# Side-chain substitutions in a helical minibinder against a protein kinase domain

The target is a protein kinase domain-containing protein from Euteleosteomorpha, a group of bony fishes, and the sequence used may cover only one of its domains. Its site is a largely helical surface with adjoining loops.

Target sequence: MEKYEKIKVVGRGAFGIVHLCRRRSDGAFVILKEIPVEQMSRDERLAAQNECQVLKLLNHPNIIEYYENFLEDKALMIAMEYAPGELTKRCNSLLDEDTILHFFVQILLALYHVHNKLILHRDLKTQNILLDKHQMIVKIGDFGISKILVSKSKAYTVR

The starting design is a three-helix minibinder of 64 residues: EDDDDFDRFDLKSVFEIFSSFLSRSKNSSSSLRGFLLTLLRIIKNGKSFREFFRYLRRFLKRRR

Folding the sequences together gives this model.
Amino acid sequence: MEKYEKIKVVGRGAFGIVHLCRRRSDGAFVILKEIPVEQMSRDERLAAQNECQVLKLLNHPNIIEYYENFLEDKALMIAMEYAPGELTKRCNSLLDEDTILHFFVQILLALYHVHNKLILHRDLKTQNILLDKHQMIVKIGDFGISKILVSKSKAYTVR
Amino acid sequence: EDDDDFDRFDLKSVFEIFSSFLSRSKNSSSSLRGFLLTLLRIIKNGKSFREFFRYLRRFLKRRR
Repeated sequence: MEKYEKIKVVGRGAFGIVHLCRRRSDGAFVILKEIPVEQMSRDERLAAQNECQVLKLLNHPNIIEYYENFLEDKALMIAMEYAPGELTKRCNSLLDEDTILHFFVQILLALYHVHNKLILHRDLKTQNILLDKHQMIVKIGDFGISKILVSKSKAYTVR
Repeated sequence: EDDDDFDRFDLKSVFEIFSSFLSRSKNSSSSLRGFLLTLLRIIKNGKSFREFFRYLRRFLKRRR
């Protein structure tokens, strides 16, 4: 928390609270997800940390960038890129063909990257796609039900 | 586990997203509808992501 100044709560979900923060080092806006771990089993805690490790493997302009995670006051804190736009809200307006193709190509390029890392998103839909502040750049996030193919069975089982 | 579900599941989601985009088009474009139908055919025939990207590149080139 010394790295981040909370500005406001921008969401609440089944997993916790989403804060908009300012990163003190450069003033950039950052999302900080607060996930309470008090009632989590050891296996659930390890799974949440593995999800963060998956997000670290993804480095693409059209995927929400993961910065770090840490424990604070019995909560898992996940710091990531802020993408204020929503594709569903942008699609409330009529779209020209070039705009449709622009968004479509960005989604496909991001999925190509994700699949090359042996990761399944599994919840890809318009409602889960974000946009940058200018509503031009797609940012895919919400890997909450993504499937990680990295396991002990993969280490012992040849493809 | 990583055959049908890996490619087809996410590609099916892309098909649904693209269909949603077309409902918001200012103009009803037959070329975009043809593109969507081609994507559906690729999904149903079990073609790879690489084949889809090859088609996409050709489609964008024709629009230039």

The site runs from Leu87 to Ile129, so residues numbered 87 or higher belong to the target and those up to 64 to the binder. Each variant is compared with its parent, the best design up to that point. All structures are computed, and every change in binding reflects how a predictive model rates the interface, with nothing measured.

## 1. S29G/L56I

S29G/L56I ranks worse than the starting design. In that parent, loop residue Ser29 hydrogen-bonds to the target's Glu97, and Leu56 in helix 3 rests against Val105 and Leu108. Glycine removes the hydroxyl, while isoleucine branches closer to the backbone and may fit differently. The model cannot place the variant reliably, so these explanations remain inferences.

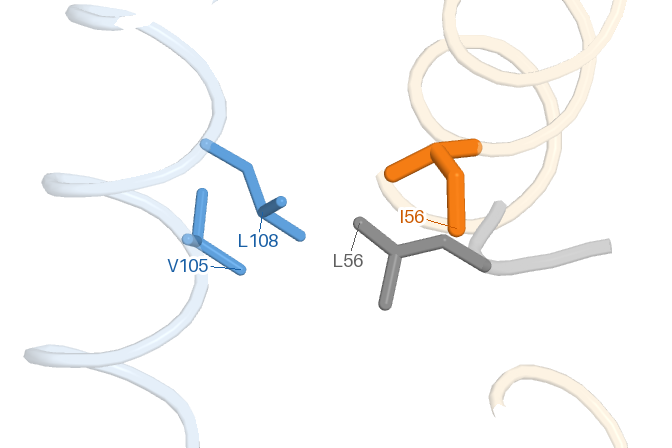
L56I beside the target's Val105 and Leu108, with the old side chain in gray, the new one in orange and target residues in blue. Dashes in these pictures mark polar contacts in a single prediction; the text follows the consensus of the predictions, so the two can differ.

## 2. F21Y/F35Y

With F21Y/F35Y, predicted binding is weaker. The binder's Phe21, in helix 1, sits among Leu87, Cys91, Ile100, Phe103 and Ile107, and Phe35 in helix 2 meets Phe104. Each tyrosine adds a hydroxyl that these nonpolar surroundings may leave without a partner, although no dependable complex emerges to confirm this.

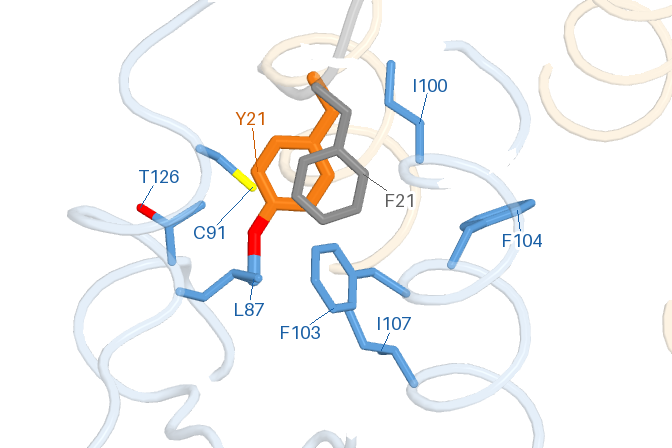
F21Y among the target's Leu87, Cys91, Ile100, Phe103 and Ile107.

## 3. F9R/S25N/R50A/F53M

F9R/S25N/R50A/F53M scores above the starting design and becomes the parent. In helix 1, Phe9 had no consistent contact, whereas Arg9 hydrogen-bonds to the backbone of the target's Arg122, despite their like charges. The binder's Asp10 gains a bond to that backbone too. Asn25, like the serine before it, only grazes the target. In helix 3, Ala50 newly brushes Tyr112, and Met53 keeps the phenylalanine's contacts with Leu109 and Tyr112 but loses Leu108. The added hydrogen bonds may explain the gain, though no single mutation can be credited.

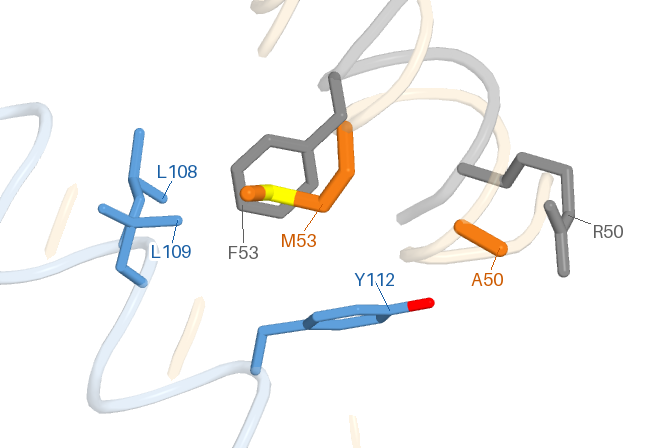
F53M and R50A near the target's Leu108, Leu109 and Tyr112.

## 4. R24K/S28R

R24K/S28R ranks about level with the parent, which is retained. Arg24 in helix 1 hydrogen-bonds to the backbone of the target's Cys91, while Lys24 only skims Cys91 and Asn92. Loop position 28 has no lasting contact as either serine or arginine. The lost bond appears dispensable, or is offset by new contacts from the binder's Asn25 and Leu32.

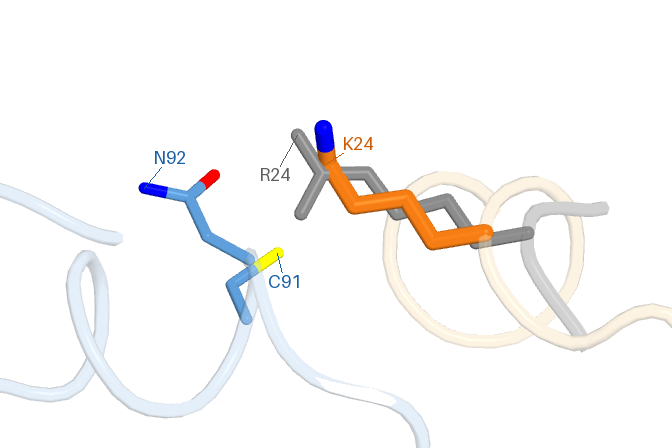
R24K next to the target's Cys91 and Asn92.

## 5. D10Y/F21E/S29K/F49I

D10Y/F21E/S29K/F49I is predicted to bind far worse, and its position on the target is uncertain. Tyrosine replaces an aspartate that hydrogen-bonds to His115 and the backbone of His121 and Arg122. Glutamate brings charge to the nonpolar patch around Ile100, lysine removes the hydroxyl facing Glu97, and isoleucine shrinks a helix 3 residue spanning Leu108, Leu111, Tyr112 and His115. Any of these could contribute.

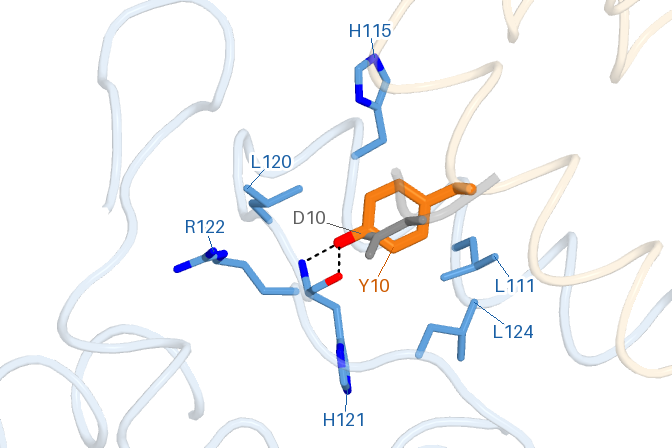
D10Y near the target's Leu111, His115, His121 and Arg122.

## 6. K26P/L32F

K26P/L32F scores below the parent. Loop position 26 stays clear of the target before and after. In helix 2, Leu32 contacts Glu97, and Phe32 additionally reaches Ile100 and Leu101. The contacts therefore do not explain the decline, though proline may constrain the loop unfavorably.

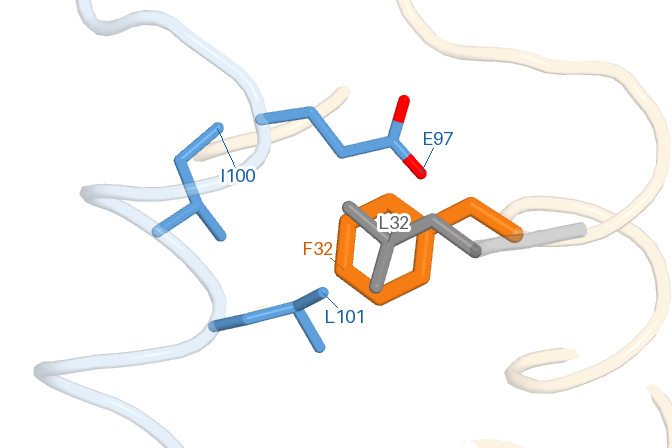
L32F against the target's Glu97, Ile100 and Leu101.

## 7. F52L/M53D

Predicted binding is much weaker for F52L/M53D. In helix 3, Phe52 lies against the target's Leu108, which the smaller leucine hardly reaches. Asp53 keeps the methionine's contact with Tyr112 but loses Leu109, and the binder's Phe18 and Leu60 also lose contacts. Thinner packing and a carboxylate beside a hydrophobic surface are both plausible costs.

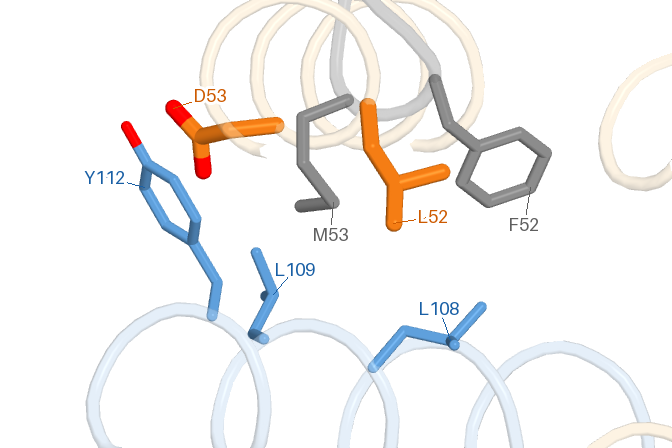
M53D and F52L facing the target's Leu108, Leu109 and Tyr112.

## 8. D10E/I17Y

D10E/I17Y ranks far worse and yields no trustworthy binding mode. Glutamate keeps the charge of the binder's Asp10, but its extra methylene may disrupt the hydrogen bonds to His115 and the following loop. Further along helix 1, tyrosine may be too bulky for the place Ile17 occupies against Lys125 and Thr126.

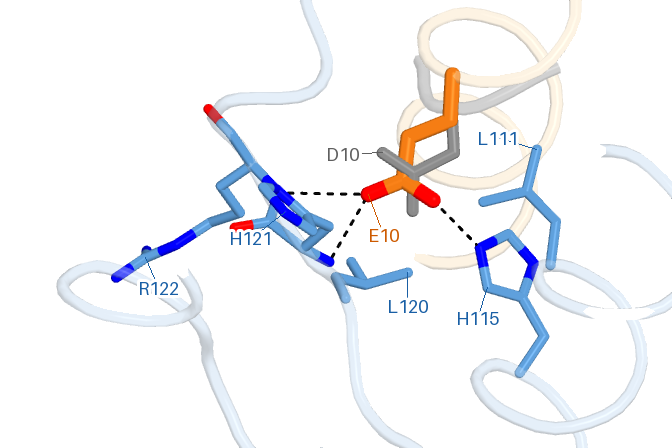
D10E beside the target's His115, His121 and Arg122.

## 9. I17L/F35L

I17L/F35L is predicted to bind better, and both mutations are carried forward. Leu17 keeps Thr126 but gives up Lys125, and Leu35 meets Phe104 as the phenylalanine did. Elsewhere, the binder's Leu32 gains Leu101, Met53 regains Leu108, and Arg9 no longer lies close to the like charge of Arg122. Since some other contacts are lost, the benefit may come from an overall resettling of the helices.

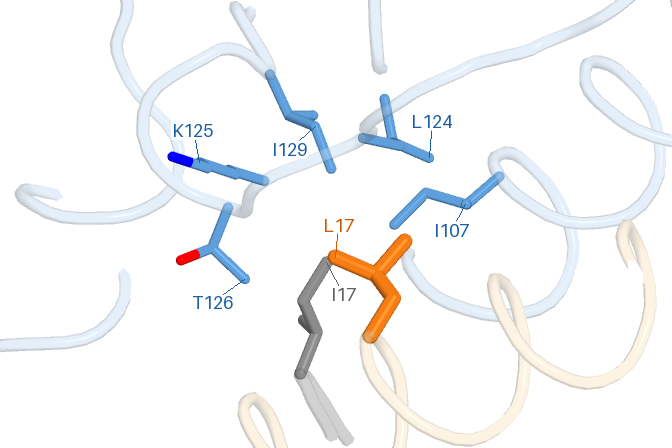
I17L near the target's Leu124, Lys125 and Thr126.

## 10. F21M/L35M

F21M/L35M scores below its new parent. Met21 retains the target's Cys91 and Ile100 but loses Leu87, while Met35 adds Leu101 to its Phe104 contact. In helix 3, Phe49 loses Leu108 and Phe59 loses Leu101. That loosening, or the cost of ordering two flexible side chains, may outweigh the added packing.

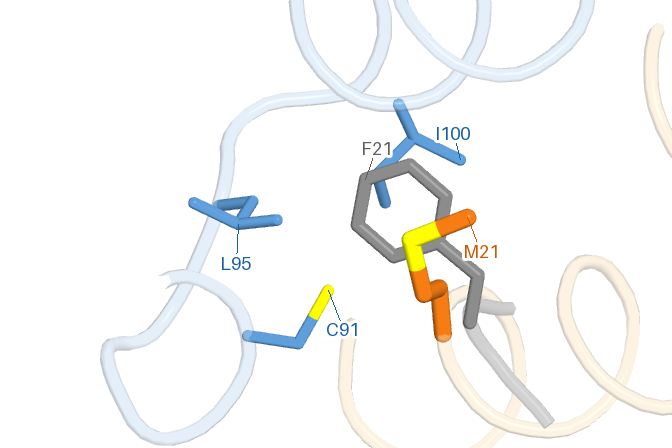
F21M near the target's Cys91, Leu95 and Ile100, with the old binder laid onto the new pose.

## 11. F18Y/F21Q

F18Y/F21Q is predicted to bind much worse. In the parent, Phe18 of helix 1 contacts the target's Phe104, and Phe21 contacts Leu87, Cys91 and Ile100. The variant cannot be positioned with confidence, but a hydroxyl and an amide would probably both be costly to bury here.

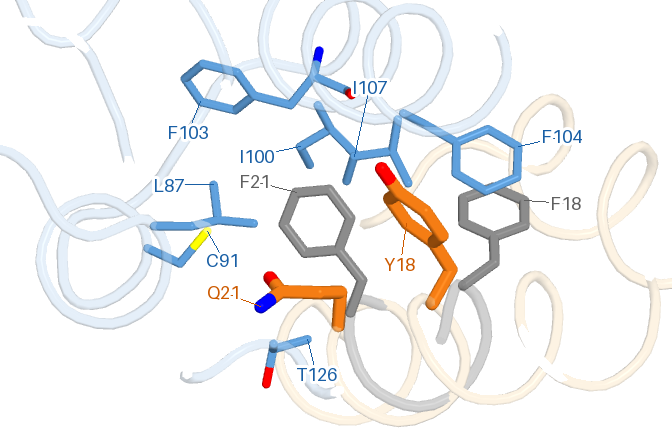
F21Q and F18Y near the target's Cys91, Ile100 and Phe104, with the variant laid onto the earlier design's pose.

## 12. D10N/F21V

With D10N/F21V, predicted binding is stronger, and this variant becomes the parent. Asp10 was hydrogen-bonded to the target's His115. Asn10 instead nestles against Leu111, Asp123 and Leu124 and bonds to the backbone of Arg122 and Leu124, while the binder's Arg9 gains a salt bridge with Asp123. A neutral amide, able both to donate and to accept hydrogen bonds, plausibly suits this loop.

Val21 keeps Cys91 and Ile100 but loses Leu87, just as methionine did, so neither an aromatic ring nor the Leu87 contact seems essential. Whether valine helps or is merely tolerated is unresolved.

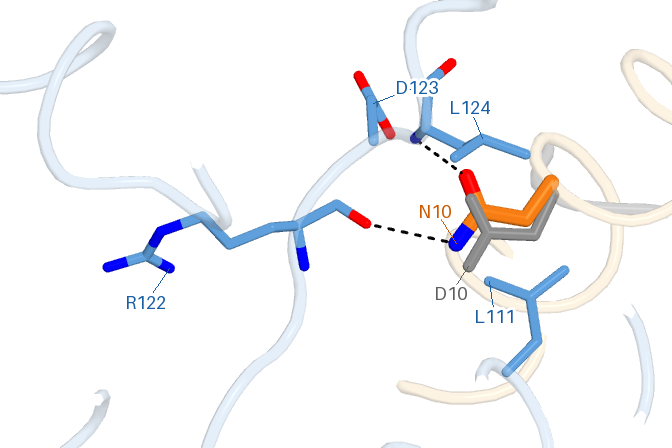
D10N among the target's Leu111, Arg122, Asp123 and Leu124, with the old binder laid onto the new pose.

## 13. D7S/L11W/M53Y/L56Y

D7S/L11W/M53Y/L56Y scores far below the parent. In helix 1, Ser7 loses the aspartate's hydrogen bond to His115, while Trp11 extends the leucine's faint Leu108 contact across Leu108, Leu111 and His115. In helix 3, Tyr53 abandons Leu108 and Tyr112, and Tyr56 adds Leu101 to Val105. The Arg9 salt bridge and the Asn10 bond to Arg122 disappear, suggesting that the added bulk unsettles helix 1.

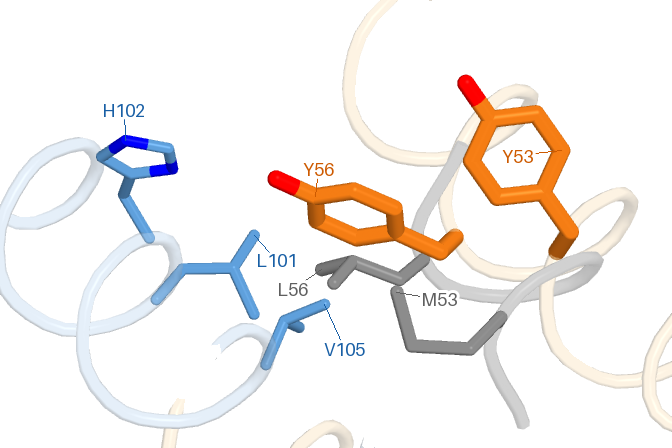
L56Y and M53Y near the target's Leu101, His102 and Val105, with the old binder laid onto the new pose.

## 14. V14A/F18M/L36M/R57L

V14A/F18M/L36M/R57L ranks far worse. Val14 in helix 1 rests on the target's Phe104 and Leu108, whereas alanine makes only glancing contacts. Met18 holds Ile100 and Phe104 but loses Phe103 and Ile107. Met36 preserves the Phe104 contact of helix 2, and Leu57 drops the arginine's marginal one with Tyr112. Underfilling the center of the interface is the likeliest explanation.

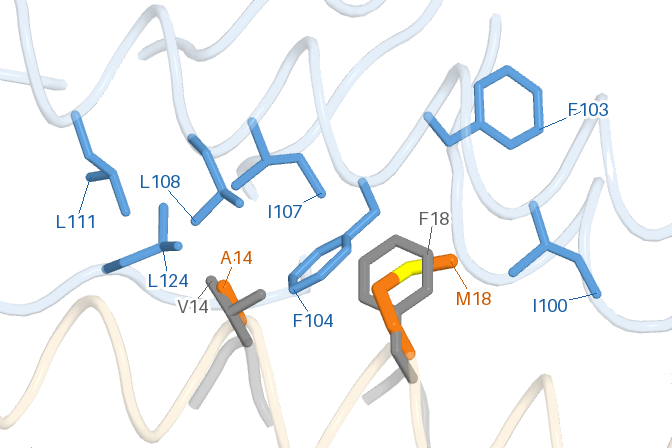
F18M and V14A facing the target's Ile100, Phe103, Phe104, Ile107 and Leu108.

## 15. D7N/R24M/N25S/S28D

Predicted binding is weaker for D7N/R24M/N25S/S28D. Asn7 still touches the target's His115 but forms no hydrogen bond. Met24 trades the arginine's bond to the Cys91 backbone for packing against Thr88, Cys91 and Thr126. Ser25 loses the asparagine's bond to the Leu95 backbone, and Asp28 loses the serine's faint contact with Glu97. The binder shifts and the Arg9 salt bridge breaks, so the combined loss of polar anchors may be responsible.

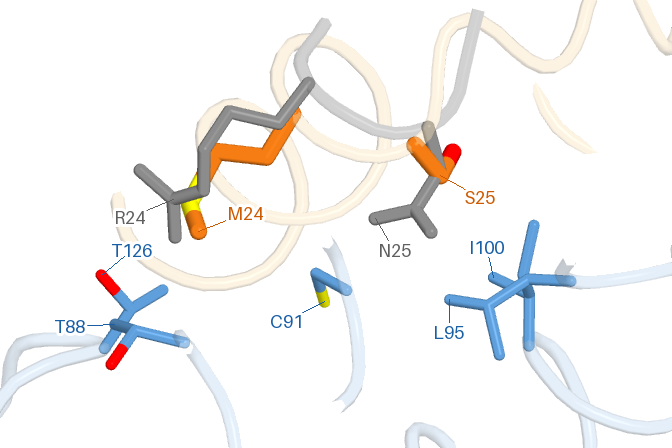
R24M and N25S near the target's Thr88, Cys91, Leu95 and Ile100, with the old binder laid onto the new pose.

## 16. N10E/L35I

N10E/L35I is predicted to bind far worse. Glu10 keeps a bond to the backbone of the target's Arg122 but loses the one to Leu124, lying against His115 and Leu120 instead. Arg9 again parts from Asp123. Because Ile35 still meets Phe104, the longer, charged residue at position 10 is the likelier cause, consistent with variant 8.

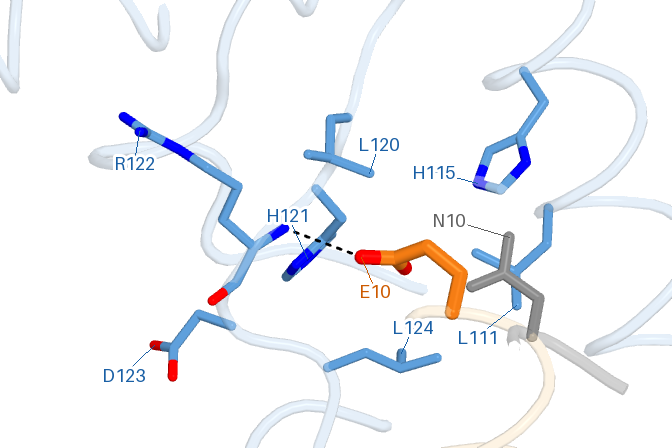
N10E near the target's His115, Leu120, Arg122, Asp123 and Leu124.

## 17. F18N/F52G/L56K/L60R

F18N/F52G/L56K/L60R scores far below the parent, and the model finds no reliable placement. The binder's Phe18 and Phe52 both contact Phe104, while Leu56 and Leu60 cover Val105. An amide, a glycine and two positive charges would strip away much of this nonpolar face and might also destabilize the binder's fold.

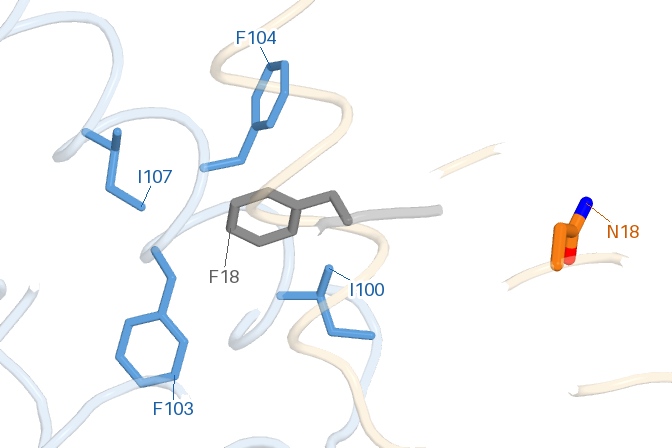
F18N near the target's Ile100, Phe103, Phe104 and Ile107, with the variant laid onto the earlier design's pose.

## The resulting design and the requirements of the site

The best design is variant 12, which carries F9R/D10N/I17L/F21V/S25N/F35L/R50A/F53M. It ranks far better than the starting design, and its interface is predicted with confidence.

Final sequence: EDDDDFDRRNLKSVFELFSSVLSRNKNSSSSLRGLLLTLLRIIKNGKSFAEFMRYLRRFLKRRR

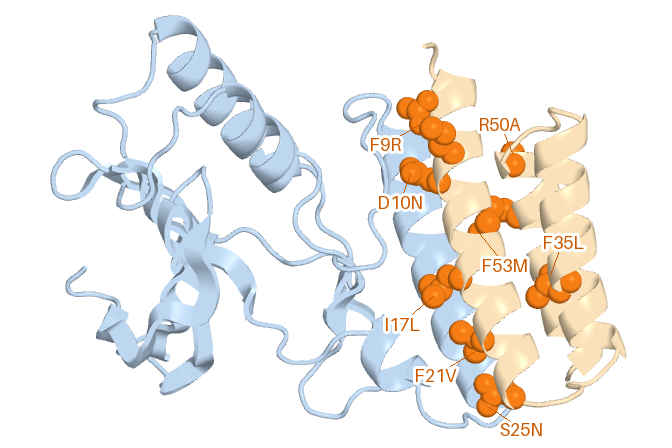
The final complex, with the target in pale blue, the binder in pale orange and side chains that differ from the start as orange spheres.

Because mutations were always combined, preferences at single positions are inferences. The predictions favor a continuous hydrophobic face over the target's helix from Ile100 to Tyr112. The binder's Val14, Phe18, Leu35 and Phe52 surround Phe104, with Phe49 and Met53 covering Leu108 and Tyr112, and Leu56 and Leu60 covering Val105. Phenylalanine is favored at 18, 49 and 52, whereas moderately sized nonpolar side chains suffice at 17, 21, 35 and 53.

At the edges, the predictions favor well-placed polar groups. A short amide at binder position 10 engages the target's loop backbone, Arg9 pairs with Asp123, and Asp7 bonds to His115. At the other end, Asn25 bonds to the Leu95 backbone, Ser29 to Glu97, and Arg63 pairs with Asp98.

The changes to avoid, on these predictions, are charged or polar groups in the hydrophobic face, including tyrosine's hydroxyl, smaller side chains at 14, 18 and 52, and longer ones at 10. Extra bulk offers no assured benefit, since several variants gain contacts and still rank worse.